Interviewer: The target is an HPr family phosphotransferase system protein from Gracilibacillus.

Target sequence: MKEFKSKTITLNKKLSINEVLSIHLYEKIYSGNIYLLHNHELINTKHLPDLVTFSLLVEEETEIKCVVEGPNPEEALEEVASRMQTTVLDQAL

Starting minibinder: QNLYRELAEALLESRGDPRVQEGFIFLFAEDDRVFEEVEREVDRRYGGPDSEYLRRILAEARRRAAQ

This is the structural model for those sequences.
């Protein structure tokens, strides 16, 4: 079943390339769409150039809105929020 | 899945977009491991004008990291 949900996330740190890659990876395996909204600009996390630019514009304490369209959207929202605030991308896995 | 190749490909797609290039320069300047892995991928897989462009962006990130 395809559902549409959103969540406001307040960043607890500046996003590094590790968080950018972690979020992008999740979107690639998620069967729906994951978008990030800040200052009226909406980007799709599948598009790595847009995600990179987004990470440059936001910083600690910035409020963003994550919008998910697809299956299990509450789970997807929690996963994206977790990846934004966790710094580990383990290449060995 | 080769994330470092995806980064290189995304950077190639951004040729002509200074804002995206600035984002990559900033991110690569912050992380030596990711920088080195992308640099290795460039050495291994890219030649000609594509390689020249990618190396120029990586060199700029290195210069900023040194500042």
């Amino acid at each position: 079943m395809k559902e549409f949900k959103s969540k406001t996330i307040t960043l607890n740190k500046k996003l590094s390339i590790n968080e950018v890659l972690s979020i992008h990876l999740y979107e690639k395996i998620y069967s729906g769409n994951i978008y990030l909204l800040h200052n009226h600009e909406l980007i799709n996390t599948k598009h790595l150039p847009d995600l990179v630019t987004f990470s440059l514009l936001v910083e600690e304490e910035t409020e963003i809105k994550c919008v998910v369209e697809g299956p299990n959207p509450e789970e997807a929202l929690e996963e994206v929020a977790s990846r934004m605030q966790t710094t580990v991308l383990d290449q060995a896995l | 899945q080769n994330l470092y190749r995806e980064l290189a490909e995304a950077l190639l797609e951004s040729r002509g977009d200074p804002r995206v290039q600035e984002g990559f320069i900033f991110l690569f300047a912050e992380d030596d491991r990711v920088f080195e892995e992308v640099e290795r991928e460039v050495d291994r897989r890219y030649g000609g004008p594509d390689s020249e462009y990618l190396r120029r962006i990586l060199a700029e990130a290195r210069r900023r990291a040194a500042q």

Designer: Every structure and binding outcome here is predicted, and none is measured.

Interviewer: With methionine in place of Ala10, how does the binder compare with the starting design?

Designer: It is predicted to bind worse. Ala10, in the binder's first helix, rests against target Leu48 and Pro49. The mutant cannot be placed confidently, perhaps because methionine needs more room.

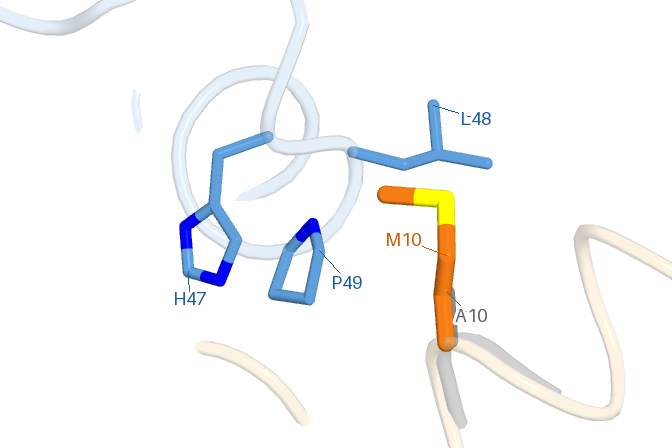
Methionine (orange) in place of Ala10 (gray), overlaid on the earlier pose, with target His47, Leu48 and Pro49 (blue). In every panel, a dashed line is a polar contact in that particular model; the description keeps to bonds found in a majority of the models.

Interviewer: Would glycine in place of Arg19 leave it binding any differently?

Designer: Yes, more weakly, by prediction. Arg19, in the second helix, only grazes target Thr53 and Leu56, so contacts hardly explain why the mutant lacks a reliable pose. Glycine may loosen the helix.

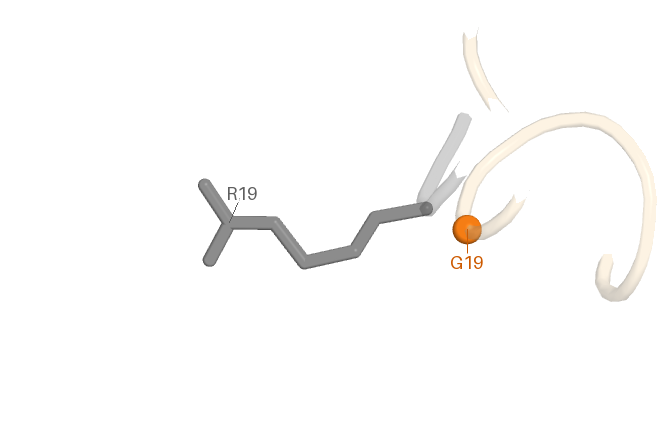
Glycine in place of binder Arg19.

Interviewer: Does serine in place of the binder's Val20 do anything to binding?

Designer: Yes, it weakens predicted binding. This second-helix valine lies against target Pro49. With serine the placement becomes uncertain, possibly for want of nonpolar surface.

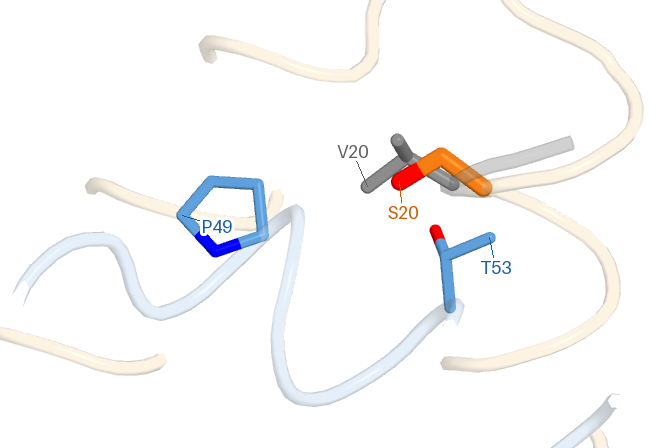
Serine in place of binder Val20, with target Pro49 and Thr53.

Interviewer: If we put tyrosine in place of Phe28, do we lose affinity?

Designer: Yes, predicted affinity falls. Phe28, in the second helix, touches target Ile17, and the mutant has no dependable pose. The added hydroxyl may suit those greasy surroundings poorly.

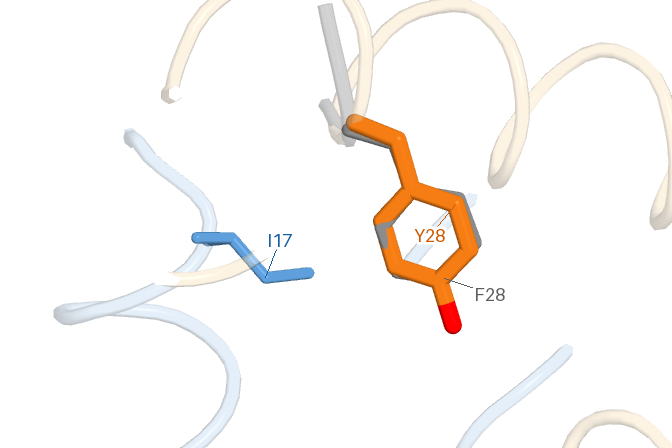
Tyrosine in place of binder Phe28, with target Ile17.

Interviewer: With aspartate in place of Glu6, how does the mutant compare with the incumbent, still the starting design?

Designer: It is predicted to bind far better and becomes the incumbent. Aspartate keeps this first-helix position's hydrogen bond to target His24 and salt bridge to target Lys28. It no longer packs against that lysine, while binder Leu3 and Phe28 leave target Leu25 and Ile17, respectively. The contacts don't explain the gain, though a shorter acid may sacrifice less flexibility on binding.

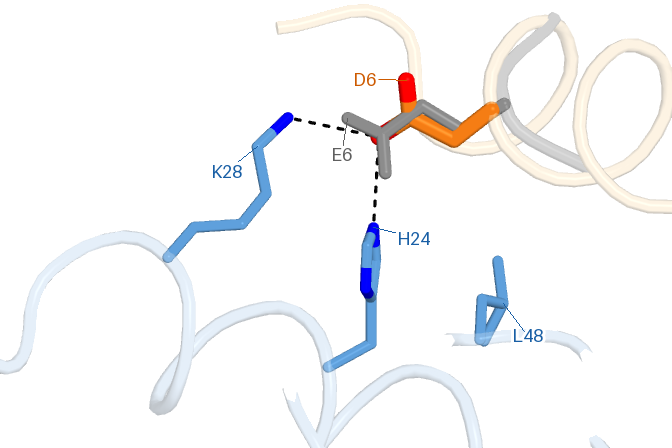
Aspartate in place of binder Glu6, with target His24, Lys28 and Leu48.

Interviewer: Would glutamine in place of Leu27 make it bind any differently?

Designer: Yes, it is expected to bind more weakly, so leucine stays. Leu27, in the second helix, touches target Ser16, Ile17 and Val52. Glutamine gives up Val52 but hydrogen-bonds to target Ser55 and the backbone of Leu15 and Ile17. Elsewhere, binder Leu3 and Leu7 gain packing, while binder Val20 loses target Thr53. The new bonds may not repay the losses.

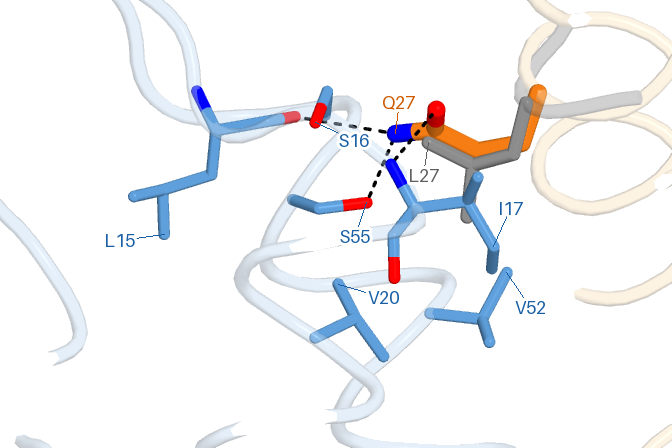
Glutamine in place of binder Leu27, with target Leu15, Ser16, Ile17, Val52 and Ser55.

Interviewer: Does alanine in place of Gly23 affect binding at all?

Designer: Yes, it weakens computed binding. Gly23, in the second helix, just brushes target Val52 and Leu56. Alanine presses against both and against Thr53, but binder Glu22 loses target Leu56. Despite added contacts from binder Gln1 and Leu3, the methyl may prop the surfaces apart.

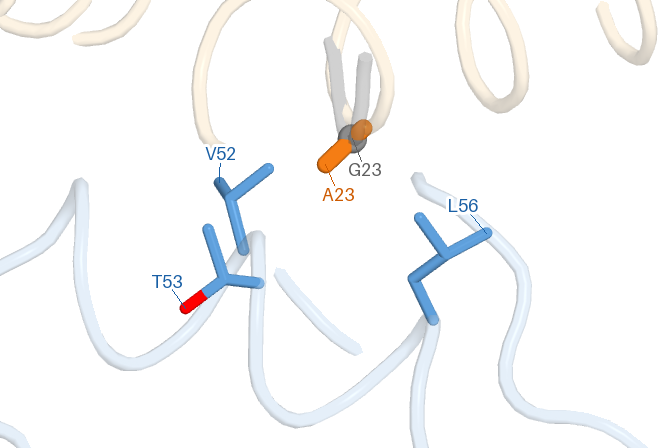
Alanine in place of binder Gly23, with target Val52, Thr53 and Leu56.

Interviewer: Do we lose affinity with arginine in place of Asp6?

Designer: Yes, predicted affinity falls sharply. Aspartate pairs with target His24 and Lys28, whereas the mutant has no trustworthy placement. A positive charge probably repels that lysine.

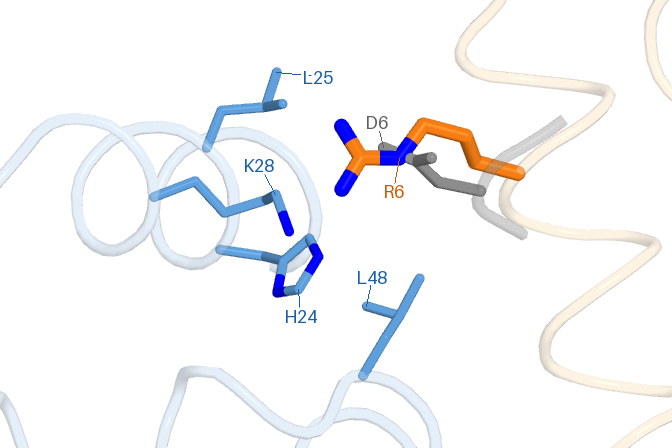
Arginine in place of binder Asp6, with target His24, Leu25, Lys28 and Leu48.

Interviewer: With threonine in place of the binder's Val20, how does binding compare with the incumbent's?

Designer: It is predicted to be better, and the mutation is kept. Valine touches target Pro49 and Thr53; threonine retains Pro49 and hydrogen-bonds to Thr53. Binder Glu13 also gains target Pro49, and binder Glu30 reaches target Ser16 and the Ile17 backbone. Serine offers a hydroxyl too, so threonine's valine-like branching may matter, although the serine mutant also lacks Asp6.

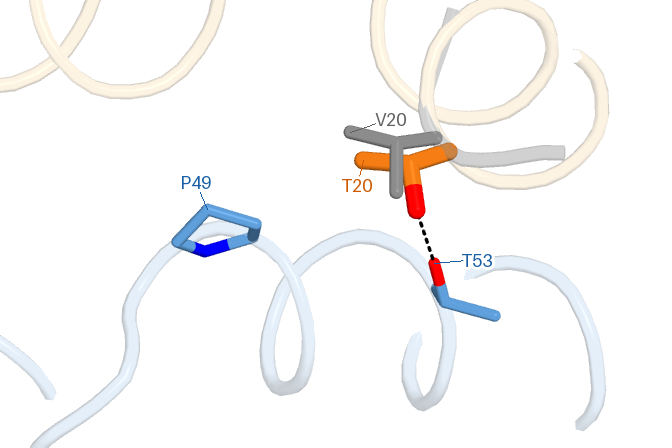
Threonine in place of binder Val20, with target Pro49 and Thr53.

Interviewer: Would phenylalanine in place of Leu7 leave it binding differently?

Designer: Yes, far more weakly in the prediction. Leu7, in the first helix, meets target Ile17 and Leu21. The ring adds target Val20 and Leu48, but binder Glu13 loses target Pro49 and binder Glu30 loses its backbone hydrogen bond. The bulk may shift the binder out of register.

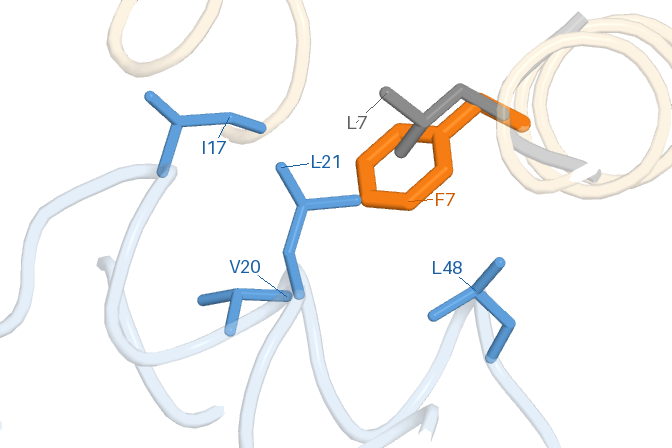
Phenylalanine in place of binder Leu7, with target Ile17, Val20, Leu21 and Leu48.

Interviewer: Does isoleucine in place of Glu13 do anything?

Designer: Yes, it weakens modelled binding. Glu13, in the first helix, hydrogen-bonds to target His47 and leans on Pro49. Isoleucine keeps only the proline contact, suggesting that the polar bond matters.

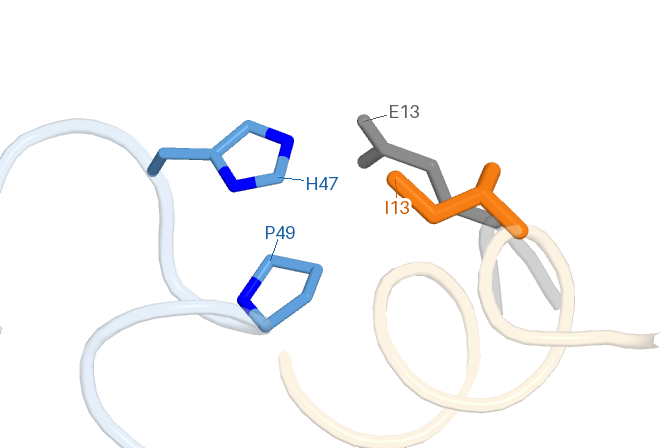
Isoleucine in place of binder Glu13, with target His47 and Pro49.

Interviewer: If we put alanine in place of Leu7, do we lose affinity?

Designer: Yes, computed affinity drops steeply, and no convincing pose emerges. Alanine is probably too short to cover target Ile17 and Leu21. Taken with phenylalanine, this suggests a hydrophobic site with a narrow size preference.

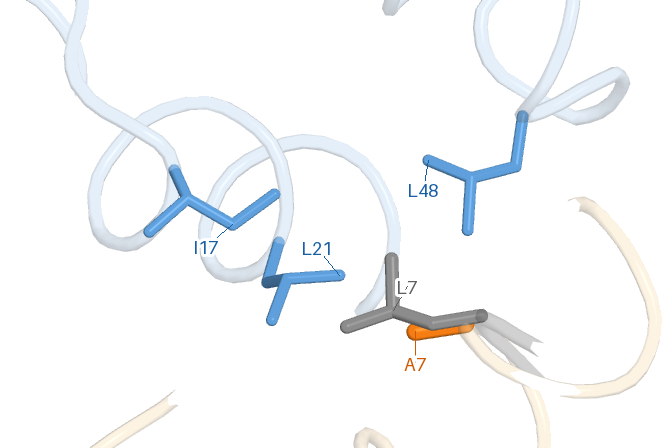
Alanine in place of binder Leu7, with target Ile17, Leu21 and Leu48.

Interviewer: With tyrosine in place of Glu30, how does the mutant compare?

Designer: It is predicted to bind far worse. Glu30, in the second helix, touches target Ser16 and hydrogen-bonds to the Ile17 backbone. The mutant's placement is uncertain; a bulky ring may be unable to approach that backbone as a carboxylate does.

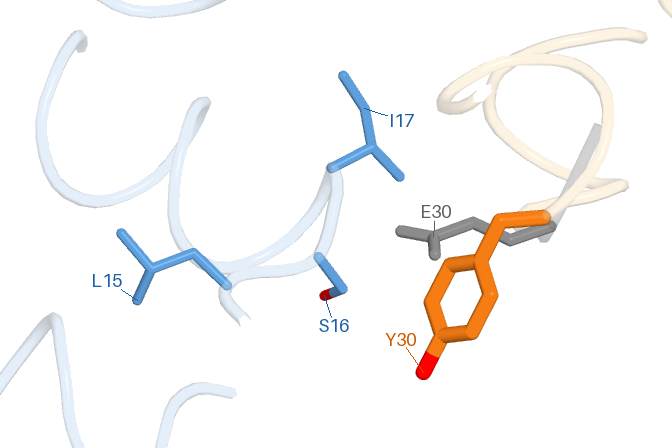
Tyrosine in place of binder Glu30, overlaid on the earlier pose, with target Leu15, Ser16 and Ile17.

Interviewer: Would isoleucine in place of Arg19 change how it binds?

Designer: Yes, it is expected to bind more weakly. In the incumbent, Arg19 lies against target Thr53, while isoleucine only skims Thr53 and Leu56. Like glycine, it has less reach than arginine and favors helices less, and either could matter.

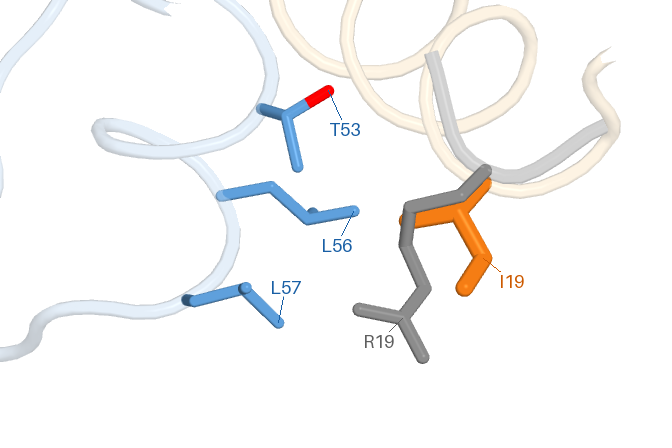
Isoleucine in place of binder Arg19, with target Thr53, Leu56 and Leu57.

Interviewer: Does tyrosine in place of Glu13 have any effect?

Designer: Yes, it greatly weakens predicted binding. Tyrosine rests on target His47 but loses both the hydrogen bond to it and the Pro49 contact. Isoleucine loses only the bond, which may explain its smaller setback.

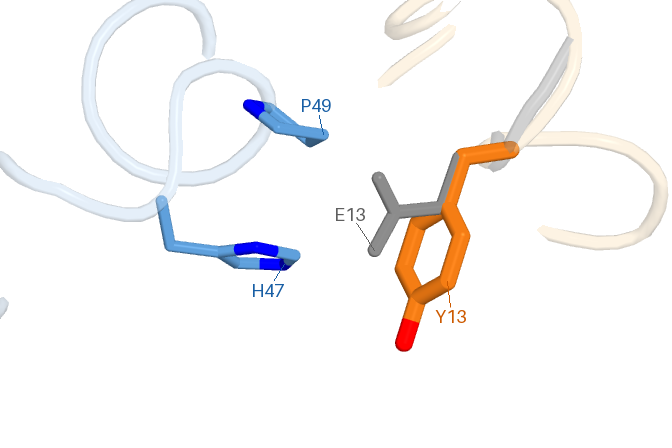
Tyrosine in place of binder Glu13, with target His47 and Pro49.

Interviewer: If we put glutamine in place of Leu27 in the present incumbent, do we lose affinity?

Designer: No, we gain predicted affinity, and the mutation is kept. Glutamine again trades leucine's contact with target Val52 for hydrogen bonds to Ser55 and the Leu15 and Ile17 backbone. Binder Leu3 gains target Leu21, and binder Arg33 bonds to the backbone of target Asp90. Meanwhile binder Glu30 loses its contacts, and binder Asp6 loses packing against target His24 but keeps its hydrogen bond.

Only binder Thr20 distinguishes this from the earlier glutamine mutant. It holds on to target Thr53 where valine lets go, which may allow glutamine's bonds to pay off.

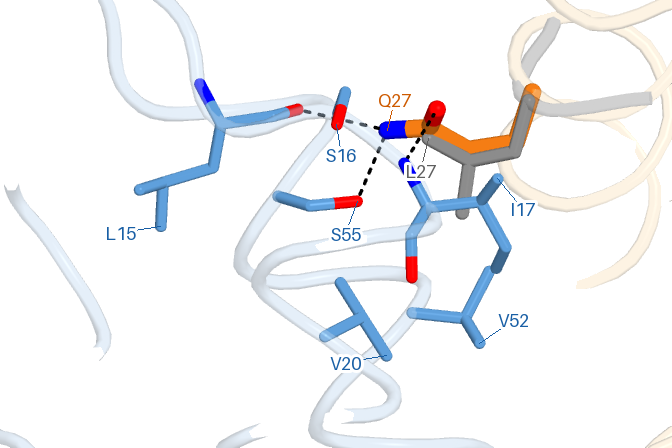
Glutamine in place of binder Leu27, with target Leu15, Ser16, Ile17, Val52 and Ser55.

Interviewer: Which design comes out best overall?

Designer: The one with aspartate in place of Glu6, threonine in place of Val20 and glutamine in place of Leu27. It is predicted to bind far better than the start, with a confidently modelled interface.

Final sequence: QNLYRDLAEALLESRGDPRTQEGFIFQFAEDDRVFEEVEREVDRRYGGPDSEYLRRILAEARRRAAQ

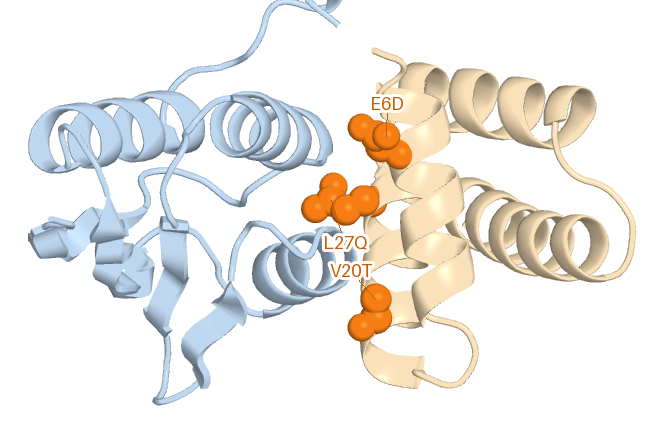
The final complex, with the target pale blue, the binder pale orange and the changed side chains as orange spheres.

Interviewer: What does this target want from a binder?

Designer: On the binder's first helix, the predictions favor a short acid at position 6 for target His24 and Lys28, leucine at 7 for target Ile17 and Leu21, a small residue at 10, and glutamate at 13 for target His47.

On the second, they favor arginine at 19, which forms a salt bridge with target Glu41 in the final model, threonine at 20 for target Pro49 and Thr53, and glycine at 23. Glutamine at 27 satisfies the target's backbone, but is favored only alongside Thr20. Binder Phe24 and Phe26 cover target Val52 and Leu56, though no mutant probes them.

They disfavor positive charge at 6, a much larger or smaller residue at 7, added bulk at 10 or 23, and tyrosine at 13, 28 or 30. Overall, they favor side chains of the right size with well-placed polar partners over simply adding contacts.